The target was the bacterial ferric uptake regulation protein.

Target sequence: MADTALIEKAKKIFENFLSKQGSRKTPERFSVIDELYLLPEDEHIDVEGLFLKMRNKGYTISRATIYNTLDLLVESGLAVKHQFKDKVALYEQALTYKHHDHHVCNQCRKIREFSDPKINEIKEIIGKEFQSGITSHSLVLYGDCQIENCENLNAIEL

Starting binder sequence: DEDVEILKELLEAFRKEPDLESMAIYLKRFLKGYDEDDEDDRRNAKELAEYFRGKYEKYLRENQ

In silico complex, binder last:
Amino acid sequence: MADTALIEKAKKIFENFLSKQGSRKTPERFSVIDELYLLPEDEHIDVEGLFLKMRNKGYTISRATIYNTLDLLVESGLAVKHQFKDKVALYEQALTYKHHDHHVCNQCRKIREFSDPKINEIKEIIGKEFQSGITSHSLVLYGDCQIENCENLNAIEL
Amino acid sequence: DEDVEILKELLEAFRKEPDLESMAIYLKRFLKGYDEDDEDDRRNAKELAEYFRGKYEKYLRENQ
Repeated sequence: MADTALIEKAKKIFENFLSKQGSRKTPERFSVIDELYLLPEDEHIDVEGLFLKMRNKGYTISRATIYNTLDLLVESGLAVKHQFKDKVALYEQALTYKHHDHHVCNQCRKIREFSDPKINEIKEIIGKEFQSGITSHSLVLYGDCQIENCENLNAIEL
Repeated sequence: DEDVEILKELLEAFRKEPDLESMAIYLKRFLKGYDEDDEDDRRNAKELAEYFRGKYEKYLRENQ
């Protein structure tokens, strides 16, 4: 469900960021925020997926503009960029982002999100060892499918 | 097409750099689906060539 107040907050942050960068404030760039923030919190999207979604809604925005805008959104803290092995970059909105980690199947490339409190235990141990206040982490687990006749593999279209 | 040739050159350059893998994959998929008779594809190729050239130049400056 879209949060109008959240989207307006994101746009104000982006406007300020673009002003400091000397970058142009084109309406197309702000429409990218709208469409990114309309995604469910757990959903990731790549540039091509966002392009098709926006084209189907009648936007006239190029792939290059979307790519550039998403990079600027990451730089401004408004998007999270995920770079998984053998995948295009995937993005999600950052303002209500609750940190989660990722599992990627080596065979079907399906991405699953998880969060495990044992990771917090590891962060505490390492933080104490190095006298460091741990502020973030990144974890991606790649695994081989152990499911016989996996439907995800059968559904992969080439 | 001059823009498509630029994109092919960038693709080869990106493949040599682990940090640019996701851009290489994206570009490869764009080129695979490229239709030279589609005006939108030609426009996207031009804009992508300009954008990725700039990204690569910035990458080289920051990693010299």

The structures and binding changes described here were all predicted by a model, not measured.

## Variant 1: Y26F

Y26F, in the binder's second helix, lowered predicted affinity. The change removed only a hydroxyl, but neither this variant nor the starting design could be placed reliably on the target, so there were no contacts to explain the drop. The starting design remained the current lead.

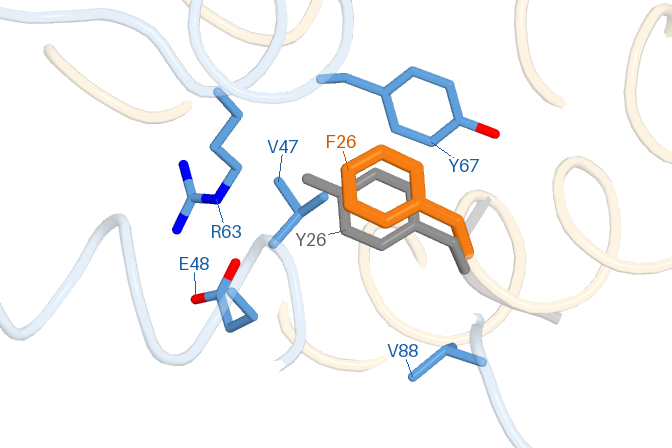
Y26F near target V47, E48, R63, Y67 and V88, with the old side chain in gray, the new one in orange and target residues in blue. Throughout, dashed lines are the polar contacts of just the one model drawn; the description keeps to bonds found in a majority of the models.

## Variant 2: D41E

With D41E, in the third helix, predicted affinity rose sharply, and this variant became the current lead. The binder now took up a defined position, with E41 forming a salt bridge to target R63. Glutamate carries the same charge as aspartate on a side chain one carbon longer, so the extra reach probably made the difference.

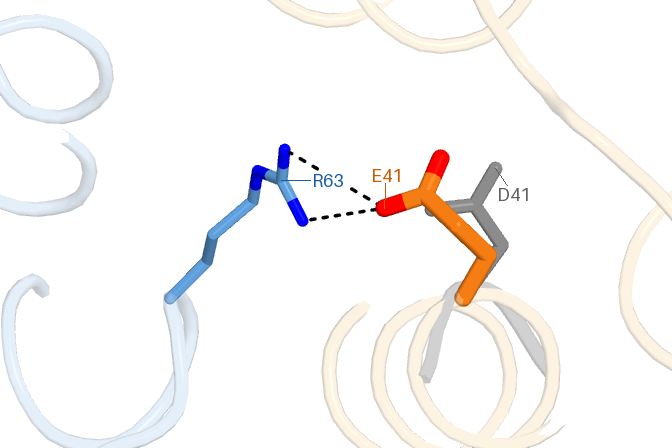
D41E beside target R63.

## Variant 3: Y26V

Y26V sent predicted affinity steeply down. In the current lead, binder Y26 lay against target V47, E48, Y67 and V88 and hydrogen-bonded to E48. With valine there, the binder had no dependable placement. A short, branched side chain presumably could not span the surface that the ring had covered.

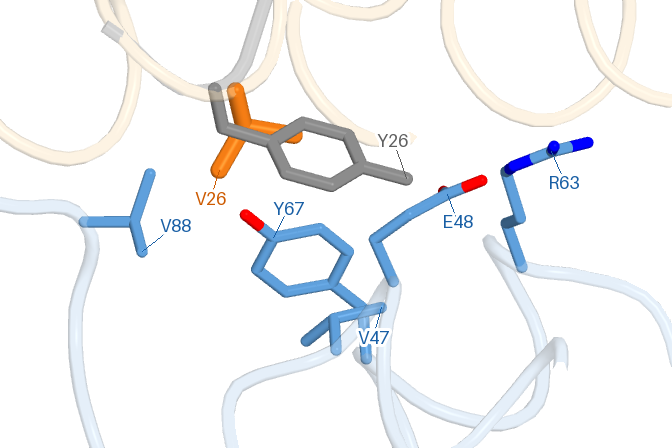
Y26V laid onto the earlier pose, with target V47, E48, R63, Y67 and V88.

## Variant 4: I25A

Predicted affinity fell sharply with I25A, in the second helix. The isoleucine had rested on the target loop formed by D86, K87 and V88, and trimming it to a methyl left the docking uncertain. That packing seemed to matter, at least with the rest of the binder as it then stood.

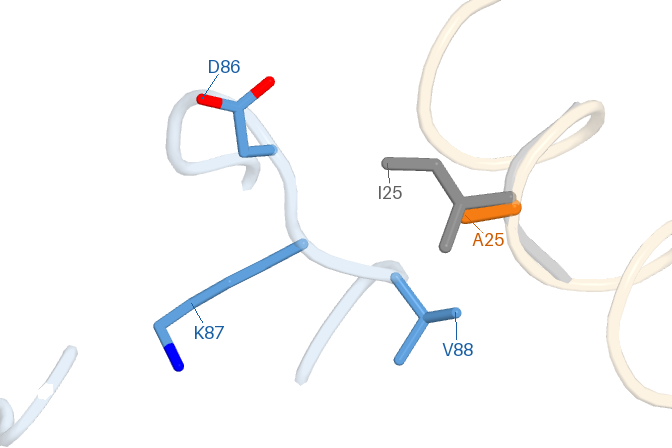
I25A overlaid on the earlier pose, beside target D86, K87 and V88.

## Variant 5: I25A and R29Q

Pairing I25A with R29Q, one turn along the same helix, raised predicted affinity, and both changes entered the current lead. A25 touched only V88 of the target loop, while Q29 settled against V88 where the arginine had merely grazed it and D46. Binder S22 shifted from target V88 and A89 to pack against Q83 and hydrogen-bond to K81, and binder Y26 lost its hydrogen bond to target E48.

Since I25A alone had fared badly, R29Q accounted for the recovery, perhaps because a shorter, neutral side chain let the helix seat differently. Whether the alanine itself helped remained unknown.

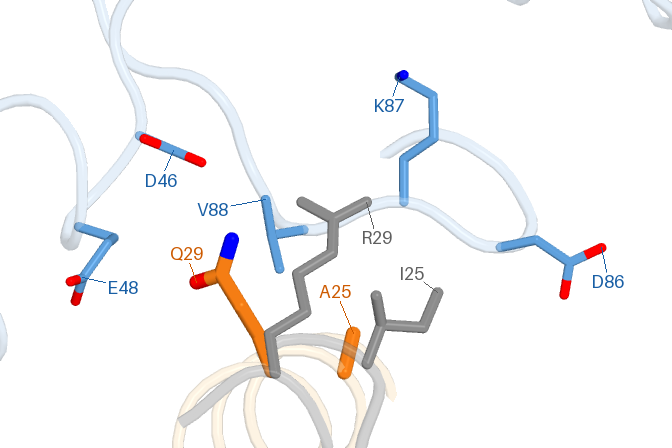
I25A and R29Q with target D46, E48, D86, K87 and V88.

## Variant 6: L48V

L48V, in the third helix, caused a large fall in predicted affinity. Leucine had packed against target R63 and A64, whereas the valine variant found no convincing position. Valine is shorter and less comfortable in a helix, and either property could have been responsible.

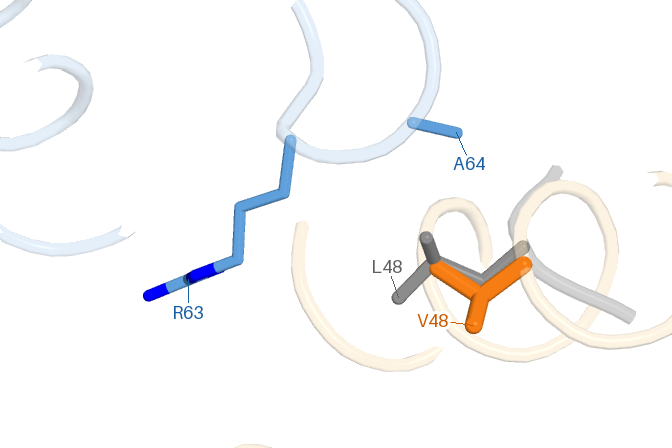
L48V next to target R63 and A64.

## Variant 7: E41Y

Predicted affinity fell with E41Y. The tyrosine still lay against target R63 but could not replace the glutamate's salt bridge, and a new bridge from binder D40 to target R55 did not make up the loss. Taken with the original aspartate, this suggested that position 41 benefited from both negative charge and reach.

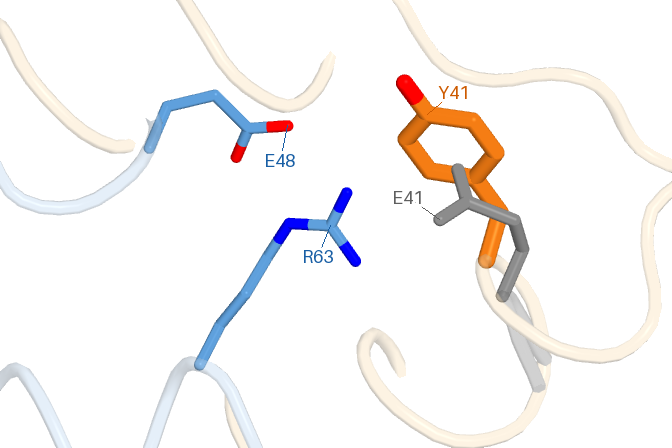
E41Y with target E48 and R63.

## Variant 8: F30Y

F30Y, in the second helix, lowered predicted affinity greatly. Both rings packed against target R63, although binder N44 lost its own packing on that arginine. The added hydroxyl may have been awkward to accommodate, but the contacts did little to explain so large a fall.

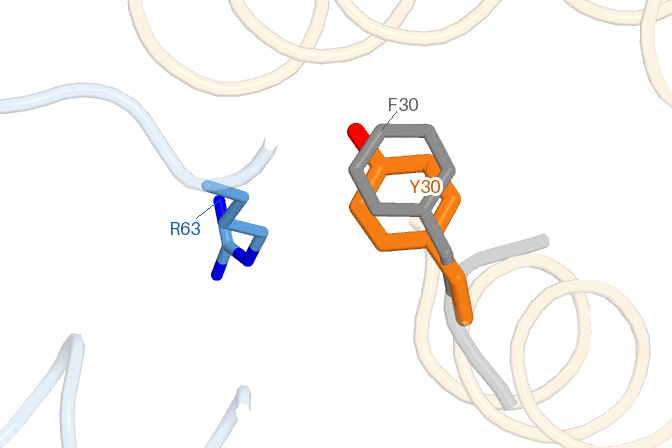
F30Y beside target R63.

## Variant 9: N44R

After N44R, in the third helix, predicted affinity dropped steeply. The asparagine had nestled against target R63 and hydrogen-bonded to its backbone, and the arginine variant could not be docked with confidence. A long, positive side chain next to R63 would plausibly bring both crowding and repulsion.

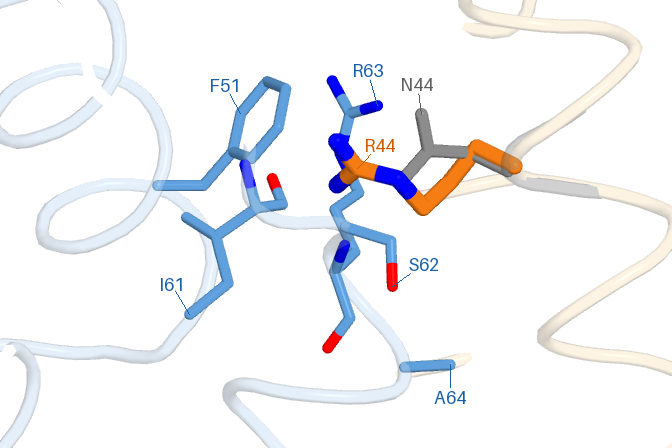
N44R laid onto the earlier pose, with target F51, I61, S62, R63 and A64.

## Variant 10: L11E and Q29N

Together, L11E in the first helix and Q29N in the second produced a large drop in predicted affinity. Binder L11 had made no consistent contact with the target, while Q29 had leaned on target V88, and the variant had no clear binding position. Asparagine may have been too short, or the new charge may have disturbed the binder's fold; the two effects could not be separated.

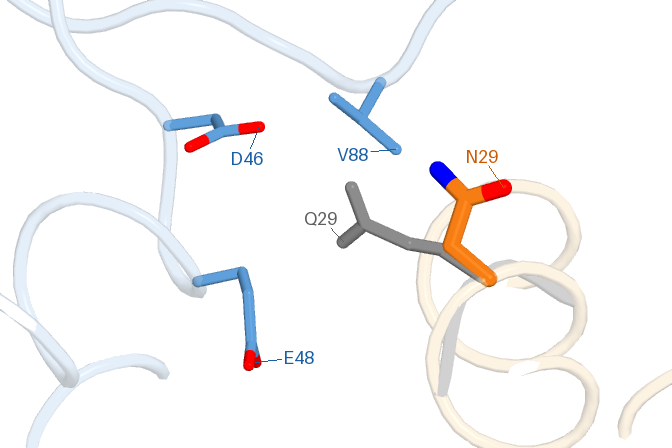
Q29N overlaid on the earlier pose, near target D46, E48 and V88.

## Variant 11: Q29E

Predicted affinity fell a long way with Q29E. Glutamate touched target V88 just as glutamine had, so packing offered no explanation. The likelier cause was charge, since the change put a carboxylate near the target's acidic D46 and E48.

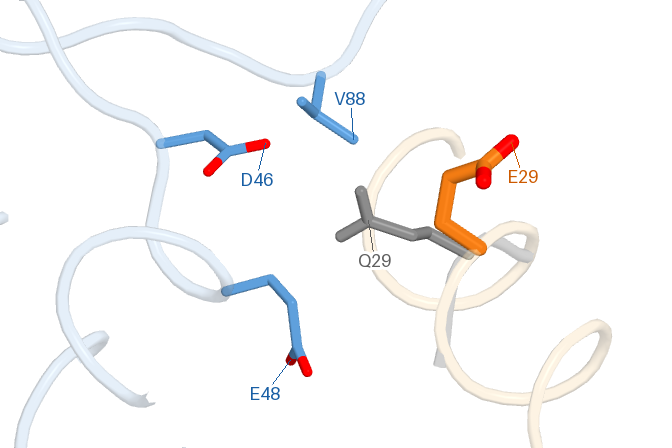
Q29E near target D46, E48 and V88.

## Variant 12: F52K

F52K, in the third helix, cut predicted affinity sharply. The phenylalanine had packed against target Y67, and with lysine the binder's placement became unreliable. A flexible, charged side chain was probably a poor substitute for a nonpolar ring against that tyrosine.

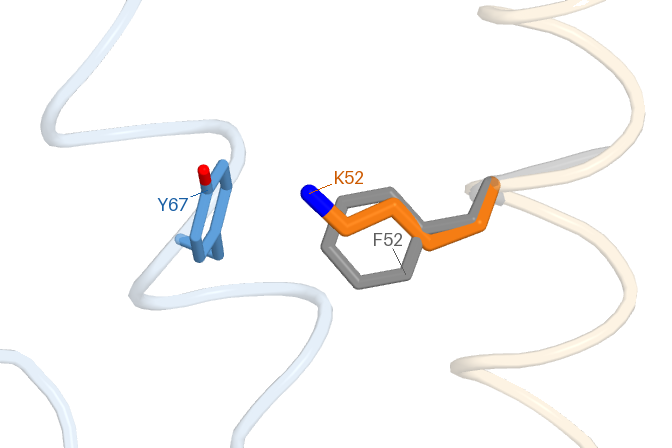
F52K laid onto the earlier pose, beside target Y67.

## Variant 13: Y51E and F52I

The neighbouring changes Y51E and F52I brought a steep fall in predicted affinity. Both original rings had contacted target Y67, and binder Y51 had also packed against target N68 and hydrogen-bonded to N68 and D71. No trustworthy pose remained. Losing the aromatic pair likely stripped this target helix of its main partners, though neither change could be blamed individually.

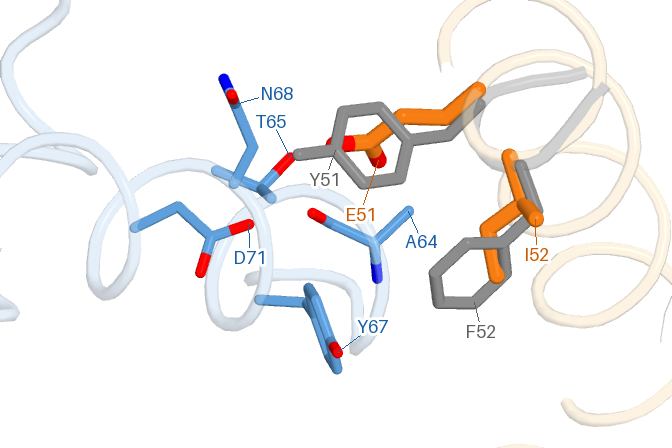
Y51E and F52I overlaid on the earlier pose, with target A64, T65, Y67, N68 and D71.

## Variant 14: S22W and A25W

With S22W and A25W, both in the second helix, predicted affinity fell heavily. Binder S22 had hydrogen-bonded to target K81 and Q83, and binder A25 had sat against target V88. The variant no longer docked in a defined way, perhaps because one or both tryptophans were too bulky to fit along this edge of the target.

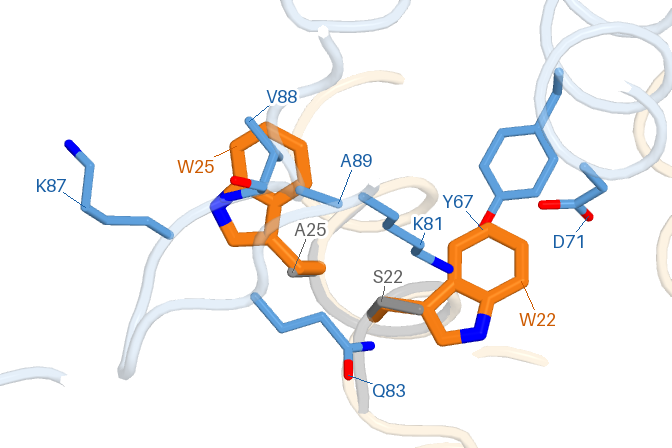
S22W and A25W laid onto the earlier pose, with target residues including K81, Q83, K87 and V88.

## Variant 15: Y26F

Y26F, made this time on the current lead, raised predicted affinity and was carried forward. The ring kept its contacts with target V47 and Y67 and added one with R63. Binder Q29 gained packing on target E48 and binder N44 gained a hydrogen bond to target R63, while binder S22 gave up its bond to K81 and its packing on Q83.

The tyrosine's hydrogen bond to target E48 had already gone in variant 5, so its hydroxyl may have become dispensable. The same change had lowered predicted affinity in the starting design, so its value depended on the changes made in between.

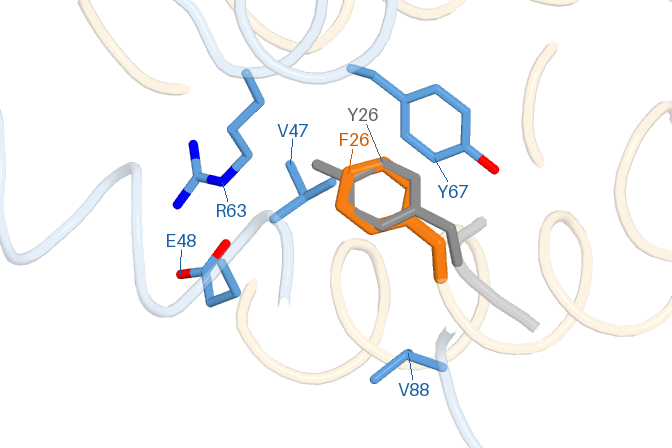
Y26F among target V47, E48, R63, Y67 and V88.

## Variant 16: N44D and L48F

Combining N44D and L48F in the third helix lowered predicted affinity. D44 kept the backbone hydrogen bond to target R63 and formed a salt bridge with it, while F48 reached target Y67 as well as R63 and A64. Binder S22 regained its bond to target K81, and binder E47 touched target A64.

Against those gains, binder A25 lost target K87, and binder E21 lost its hydrogen bond to the backbone of target D86, along with a close approach to that residue's like charge. A looser hold on this loop may have mattered, but the contacts did not clearly explain the fall or single out either change.

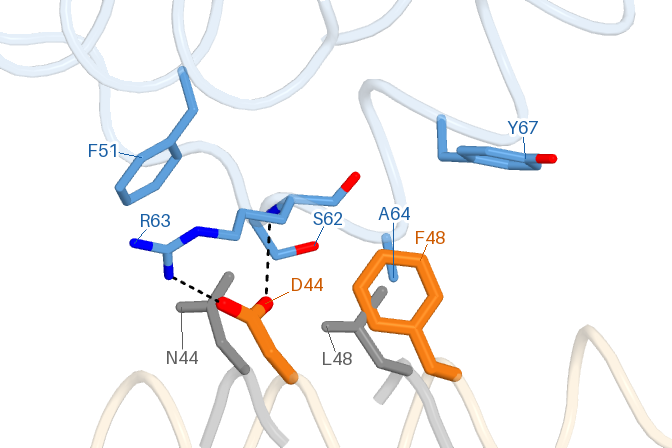
N44D and L48F with target F51, S62, R63, A64 and Y67.

## Variant 17: L11I

L11I, in the first helix, left predicted affinity essentially unchanged and was not kept. Neither side chain made steady contact with the target, and although binder Y51 lost its packing on target Y67, the swap of one hydrophobic residue for another appeared to be tolerated.

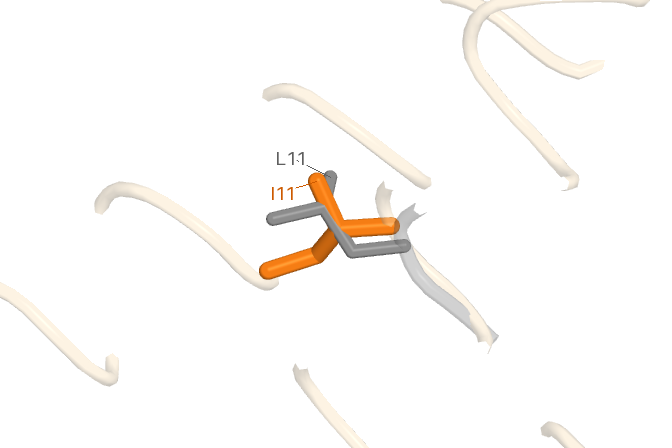
L11I, with no target residue close enough to be drawn.

## The final design

The best design was variant 15, which carried I25A, Y26F, R29Q and D41E. Its predicted affinity was far above that of the starting design, and its interface was modelled with confidence.

Final binder sequence: DEDVEILKELLEAFRKEPDLESMAAFLKQFLKGYDEDDEDERRNAKELAEYFRGKYEKYLRENQ

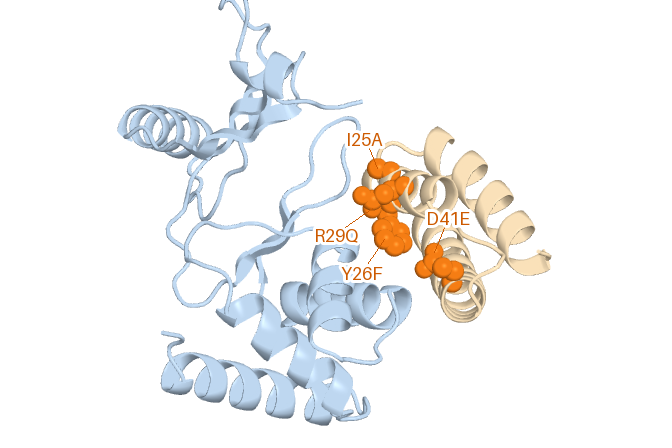
The whole final complex, with the target in pale blue, the binder in pale orange and the side chains that differ from the start as orange spheres.

## What the target wanted from a binder

The predictions favored a binder whose second and third helices surrounded target R63 and Y67. Around R63, that meant glutamate at 41 for the salt bridge, asparagine at 44 for hydrogen bonds, and phenylalanine at 30 and leucine at 48 for packing. Around Y67, they favored aromatic rings at 26, 51 and 52, with phenylalanine preferred at 26 once the other changes were present. Binder Y51 and K55 also engaged target D71, and binder E47 bonded to target S62, though positions 47 and 55 were never varied.

Along the target stretch from K81 to V88, the favored combination was small residues at binder positions 22 and 25 with neutral glutamine at 29; alanine at 25 fared well only alongside that glutamine. The predictions argued against valine at 26 or 48, glutamate at 29, tyrosine at 30 or 41, a positive charge at 44 or 52, and paired tryptophans at 22 and 25.